Q: What surface of the target does this binder cover?

A: It covers a mostly helical patch of a bacterial protein, the transcription regulator PadR N-terminal domain-containing protein. Aromatic and aliphatic side chains lie there among charged and polar ones, and the 66-residue minibinder meets them mainly with helices 1 and 4. All structures and binding effects here are computed, not measured.

Q: Here is the target sequence: MIKQNKNNIQHKCKNTDGVKCPAKSELVNKKFGYPERGWIQLLILKNIYDAPLYGYDLMKNLKTASTRTSKIKSGSMYTTLRRMEEQGLLKSKWDESDIGPARRTYFPTRKGKDYLKNWLRIINDRIGIVNDLIKFYKDSFHE

And here is the starting binder: STREAKISVLKVMNTPSAREVVRAAENGDLEELERLLARVMADEDMDGMEKMALLQVLKDWIKALQ

Computed backbone of the complex, before any changes:
């Protein structure tokens, strides 16, 4: 195993012939720009918690939830839904229509509702300092 | 309890790292928990939600076993 030399390309991206580096925006998006898969799962469970949704409605809701989720591609969401069904967090029913294409409706399972609740408890326990700061912001800046 | 919620989340996730952390926590294996903490902290490619869930259990159980 060859150790990297600090005087050589230490995390710097060089545009040399034949060597390409990832763009800065790509690296930032990997860390901070794209919704992590775990967040997408929780948002899905939240959206179907009280009532089932068609995949199309679910996608629409996710895209309007925040600027981070507005860039979710439908293929990525449906891959996530398939994996969640395999994990037992939700189930789907095929709904055939005489007029239009068949649609899938997504229902939470008890395991999925408990998973969401357990995660929200974890998040709530960690977010106390942030909540205090946001409360101060809202109180001080009238937003 | 919050500790039960943290373990439950890892069991549902059932990733290779989640299984290792759950096993170490259930066994009270402080040395293994410490090794897993170092490994998880160093993994910059791990999904951030998974990383959060693992670190919560690792830090809580290490603190409790010291």
């Amino acid at each position: 195993m060859i150790k990297q030399n600090k005087n050589n390309i230490q995390h710097k991206c060089k545009n040399t012939d034949g060597v390409k580096c990832p763009a800065k925006s790509e690296l930032v998006n990997k860390k901070f720009g794209y919704p992590e898969r775990g967040w997408i799962q929780l948002l899905i469970l939240k959206n179907i918690y009280d009532a089932p949704l068609y995949g199309y409605d679910l996608m629409k809701n996710l895209k309007t939830a925040s600027t981070r989720t507005s860039k979710i591609k439908s293929g990525s969401m449906y891959t996530t839904l398939r994996r969640m069904e395999e994990q037992g967090l939700l189930k789907s029913k095929w709904d055939e229509s005489d007029i239009g294409p068949a649609r899938r409706t997504y229902f939470p399972t008890r395991k999925g509702k408990d998973y969401l609740k357990n995660w929200l408890r974890i998040i709530n326990d960690r977010i106390g300092i942030v909540n205090d700061l946001i409360k101060f912001y809202k109180d001080s800046f009238h937003e | 309890s919050t500790r039960e919620a943290k373990i439950s989340v890892l069991k549902v996730m059932n990733t290779p790292s989640a299984r290792e952390v759950v096993r170490a926590a259930e066994n009270g294996d402080l040395e293994e928990l410490e090794r897993l903490l170092a490994r998880v902290m160093a993994d910059e490619d791990m999904d951030g939600m998974e990383k959060m869930a693992l670190l919560q259990v690792l830090k809580d159980w290490i603190k409790a076993l010291q």

Each design is compared with the best so far, the parent sequence. Where does K59E land relative to the start?

A: Far above it in predicted binding, so K59E is carried forward. Lys59, on binder helix 4, has no lasting contact with the target, whereas Glu59 forms a salt bridge with the target's Arg126. Replacing a positive charge with a negative one near that arginine probably explains the gain. Elsewhere, binder Gln56 gains a hydrogen bond to Arg126, binder Met52 packing against target Ile122, and binder Lys6 a salt bridge with target Asp125.

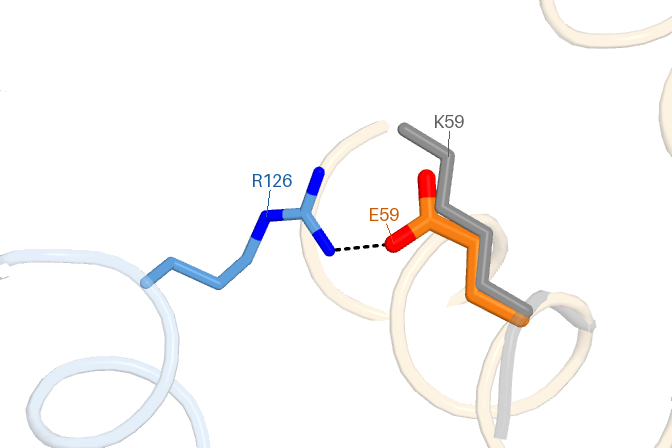
K59E beside target Arg126, with the old side chain gray, the new one orange and target residues blue. Dashes in these pictures mark polar contacts in a single prediction; the description keeps to bonds found in a majority of the models.

Q: Hypothetically, would L55Y make this binder worse or better?

A: Worse, the prediction says, so leucine stays. Leu55 on helix 4 only grazes target Arg126, and Tyr55 finds no stable partner. Binder Val12 gains contacts with target Gln87 and Leu89, but binder Lys6 and Met52 lose the ones they have just acquired. The bulky ring may shift how the binder sits.

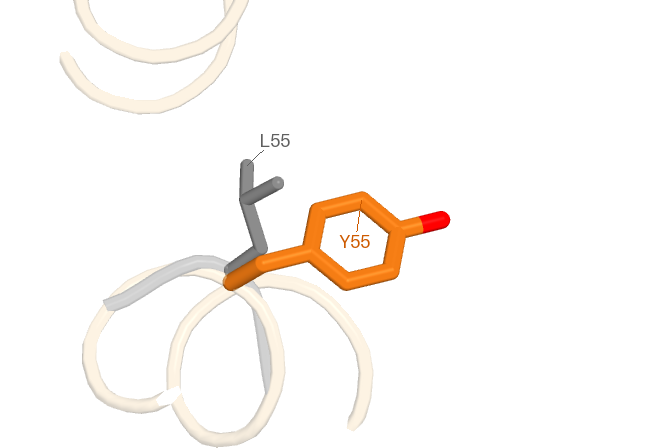
L55Y, with no target residue near enough to draw.

Q: Does V9K do anything to binding at all?

A: Yes, it is predicted to weaken it greatly. Val9 on helix 1 nestles against the target's Asn118, Trp119 and Ile122. With lysine, the binder cannot be placed reliably, so its new contacts are unknown. A long, charged side chain presumably fits badly in this largely nonpolar spot.

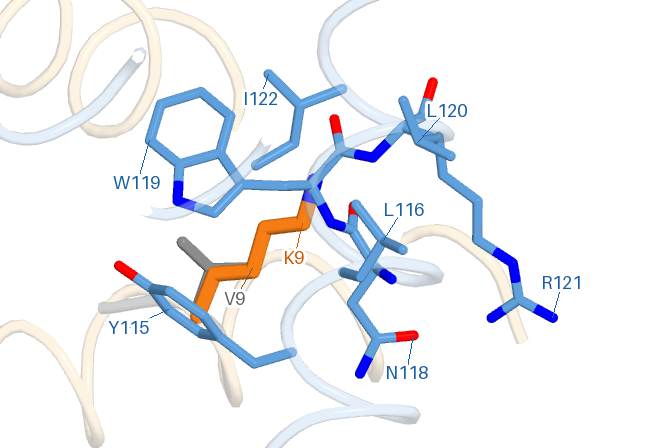
V9K overlaid on the parent's pose, near target Tyr115, Asn118, Trp119 and Ile122.

Q: How does A5Y/M49W look for binding?

A: Poor; modelled binding deteriorates sharply. On helix 1, Tyr5 keeps alanine's contacts with target Asn118 and Arg121, adding Ile122 and a hydrogen bond to Asp125, while binder Lys6 loses its salt bridge. On helix 4, Met49 lies against the target's Gly38, Trp39, Leu42 and Trp119. Trp49 keeps these and reaches Ile123, but gives up a backbone hydrogen bond to target Glu36. The larger rings may crowd the interface, though neither mutation can be blamed alone.

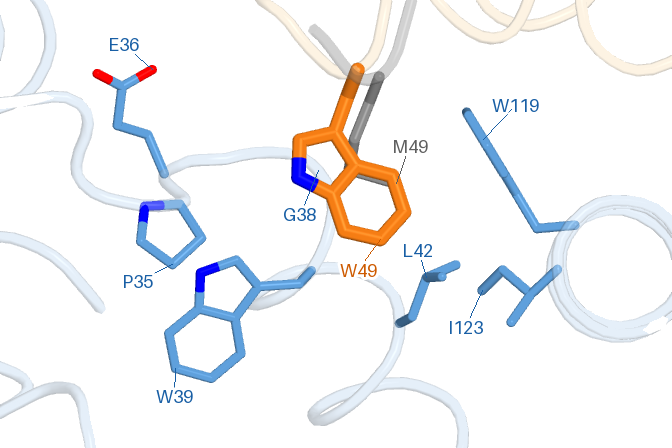
M49W among target Glu36, Gly38, Trp39, Leu42, Trp119 and Ile123.

Q: Where does M49R land relative to the parent sequence?

A: Far below it in the predictions, with no dependable bound arrangement. Methionine offers a flexible, nonpolar chain to the pocket around target Trp39, Leu42 and Trp119. Arginine is flexible too, but burying its charge there is probably costly.

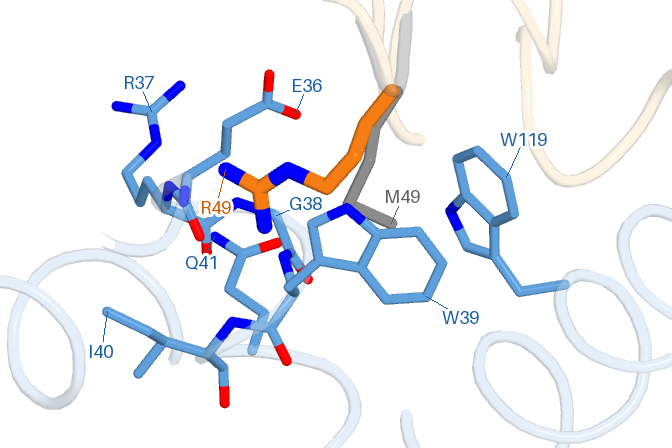
M49R overlaid on the parent's pose, near target Glu36, Gly38, Trp39 and Trp119.

Q: Would M41E make binding worse or better?

A: Better, as computed, and M41E joins the parent sequence. Position 41 is on binder helix 3, and neither methionine nor glutamate holds a contact with the target, so the contacts don't explain the gain.

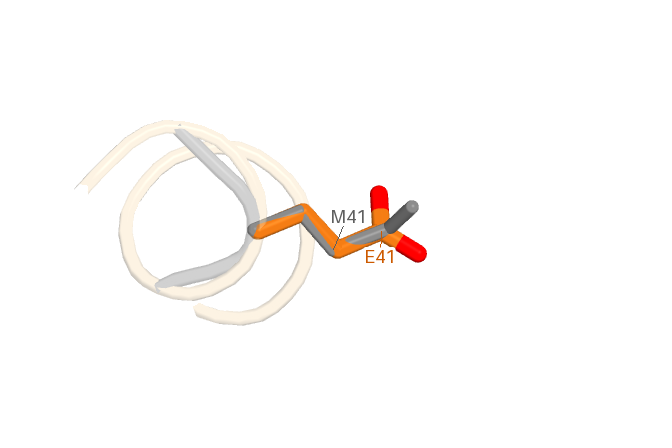
M41E, with no target residue close enough to show.

Q: Does A5G/L58A do anything to binding?

A: Yes, it strengthens predicted binding, and both mutations are kept. Gly5 retains the backbone hydrogen bond to target Asn118 but sheds alanine's packing against Asn118 and Arg121. Position 58 on helix 4 has no steady partner before or after. Binder Gln56 now rests against target Asp125, while binder Met52 leaves target Trp119. Smaller side chains may let the helices settle differently, but the credit can't be divided between them.

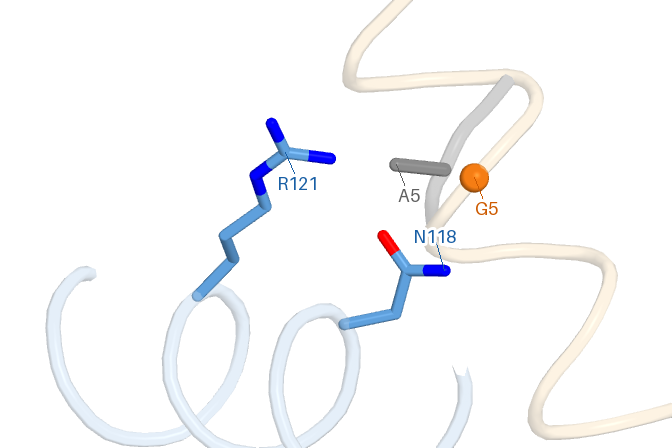
A5G beside target Asn118 and Arg121.

Q: How does M49Y/M52Q look?

A: Very poor; expected binding falls a long way. In the parent, Met49 fills its pocket while Met52, a turn along helix 4, touches target Trp39, Ile122, Ile123 and Arg126. The variant yields no trustworthy pose. A rigid ring at 49, a polar amide at 52, or both could spoil this nonpolar packing.

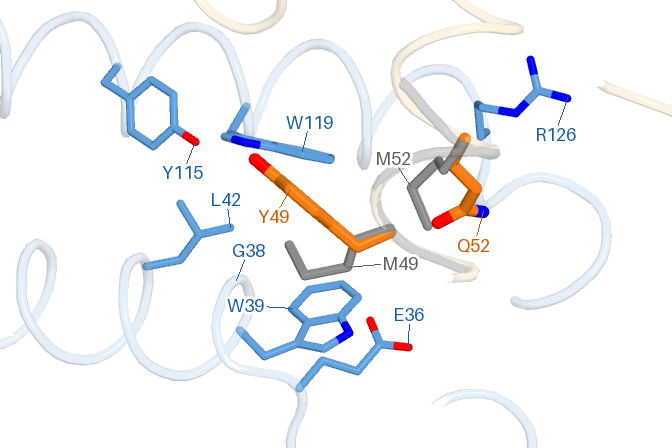
M49Y/M52Q overlaid on the parent's pose, near target Trp39, Leu42, Trp119 and Arg126.

Q: Where does K6Y/D45E land?

A: Below the parent sequence in predicted binding. Like lysine, Tyr6 on helix 1 lies against target Arg121 and Ile122, but a hydrogen bond replaces the salt bridge with Asp125. Binder Gly5 loses its bond to target Asn118, and binder Gln56 and Asp60 no longer sit by Asp125. Binder loop position 45 stays free of the target. The lost charge pair is a plausible cause, though it isn't isolated.

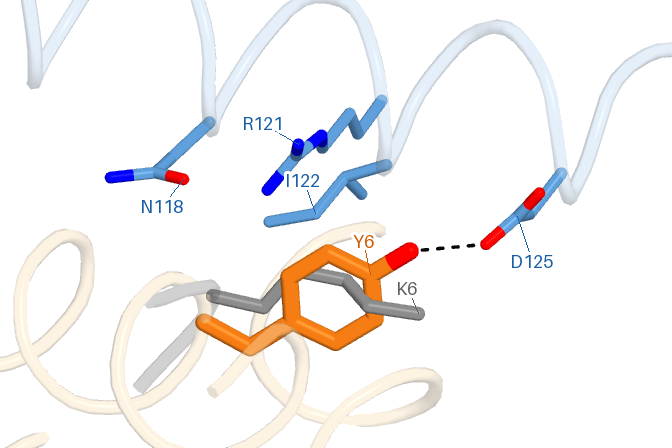
K6Y with target Asn118, Arg121, Ile122 and Asp125.

Q: Hypothetically, would V9L/M52Y make binding worse or better?

A: Much worse, by prediction, and the bound position becomes uncertain. The parent's Val9 fits against target Tyr115, Asn118, Trp119 and Ile122, and its Met52 also touches Ile122. Both replacements are larger and may overfill the space, but either could be responsible.

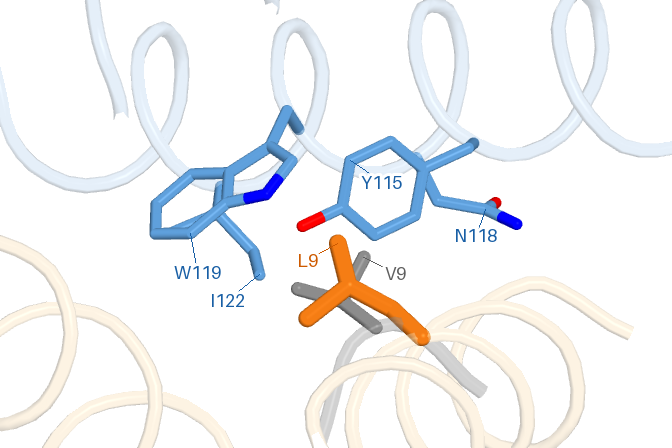
V9L with target Tyr115, Asn118, Trp119 and Ile122.

Q: Does L55Q do anything at all?

A: Not really, it's predicted to be neutral and isn't kept. Gln55 forms a hydrogen bond to target Arg126, which leucine only brushes. At the edge of an interface, such a bond may merely replace one made with water.

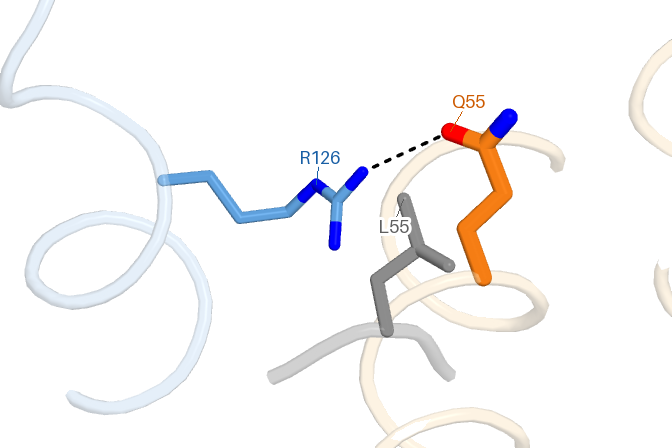
L55Q beside target Arg126.

Q: How does M49I look for binding?

A: Poor; computed binding declines. Ile49 still touches target Gly38, Trp39 and Trp119, and makes a backbone hydrogen bond to Glu36 that the current parent lacks, but it loses Leu42. The shorter, branched chain seems to lack methionine's reach, so being nonpolar is apparently not enough.

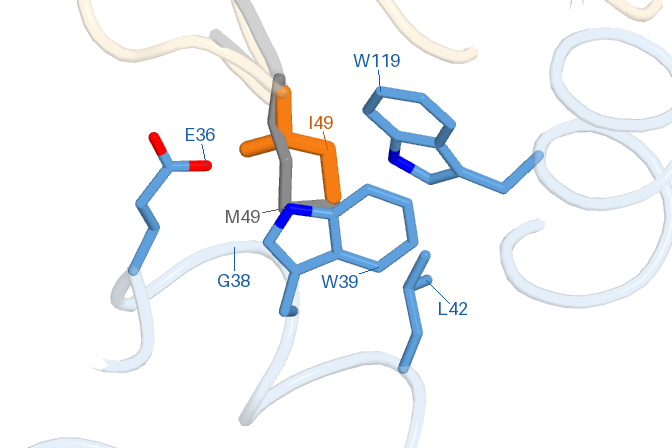
M49I with target Glu36, Gly38, Trp39, Leu42 and Trp119.

Q: Where does G48H land relative to the parent sequence?

A: On par in the predictions, so glycine stays. Gly48 on helix 4 hardly meets target Glu36. His48 makes a backbone hydrogen bond to that loop residue, with no evident benefit.

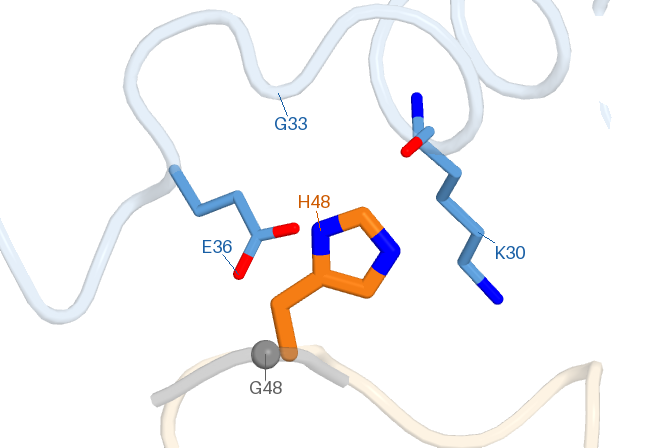
G48H near target Lys30, Gly33 and Glu36.

Q: Would T2D make binding worse or better?

A: Neither, as modelled, and threonine remains. Thr2 on helix 1 skims target Arg121. Asp2 forms a salt bridge with it but also approaches the target's negative Asp125, so attraction and repulsion may cancel.

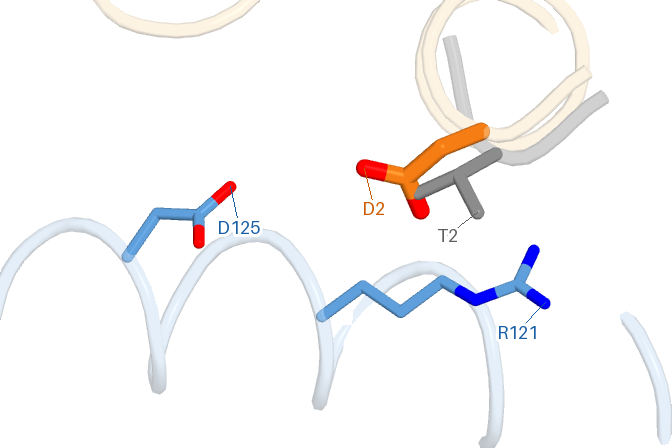
T2D with target Arg121 and Asp125.

Q: Does G48K do anything to binding?

A: Not really; predicted binding is about the same, and the parent stands. Lysine could in principle pair with target Glu36, but like glycine it makes only glancing contact.

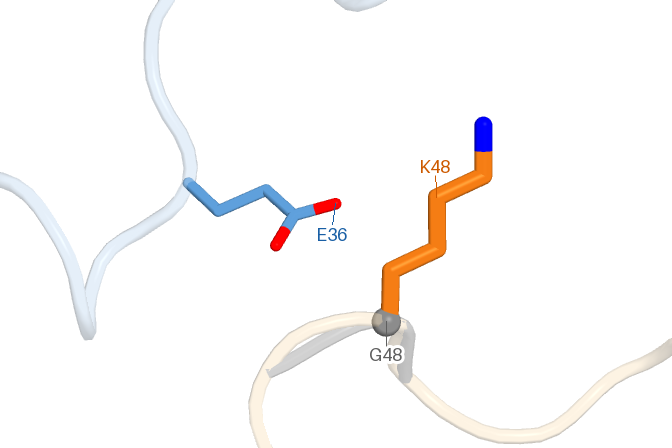
G48K beside target Glu36.

Q: How does G5D/Q56H look?

A: Poor; binding is expected to weaken. Asp5 keeps the backbone bond to target Asn118 and adds a salt bridge with Arg121. His56 on helix 4 preserves glutamine's packing against target Ile122, Asp125 and Arg126, along with its hydrogen bond to Arg126. Binder Asp60 is also no longer near the like charge of Asp125. These changes look harmless or helpful, so the contacts leave the decline unexplained.

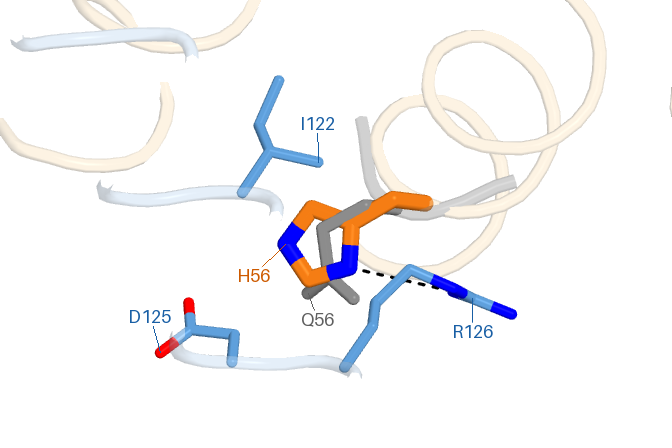
Q56H with target Ile122, Asp125 and Arg126.

Q: Which design is best overall?

A: The one carrying A5G/M41E/L58A/K59E, which ranks far above the start and has a confidently predicted interface. Its sequence is: STREGKISVLKVMNTPSAREVVRAAENGDLEELERLLARVEADEDMDGMEKMALLQVAEDWIKALQ

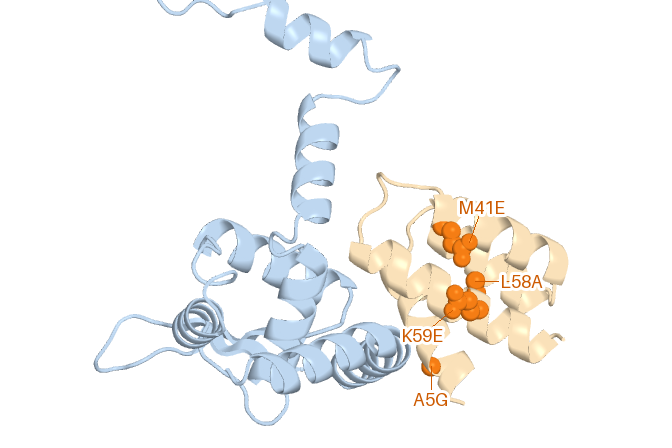
The final complex, with the target pale blue, the binder pale orange and side chains that differ from the start as orange spheres.

Q: What does this target want from a binder?

A: The predictions favor a closely fitted nonpolar center. That means a compact binder Val9 against target Tyr115, Trp119 and Ile122, and a long, flexible binder Met49 reaching target Trp39 and Leu42. Binder Met52 packs alongside, although it is only ever changed together with another position.

Around that center they favor complementary charges, most clearly binder Glu59 opposite target Arg126, and probably binder Lys6 opposite target Asp125. Glutamate at binder position 41 also helps, as do small residues at 5 and 58 taken together, for less clear reasons.

They disfavor positive charge at binder positions 9 and 49, isoleucine at 49, tyrosine at 55, and paired mutations that add bulk to the center. Extra polar contacts from positions 2, 48 and 55 bring no predicted gain.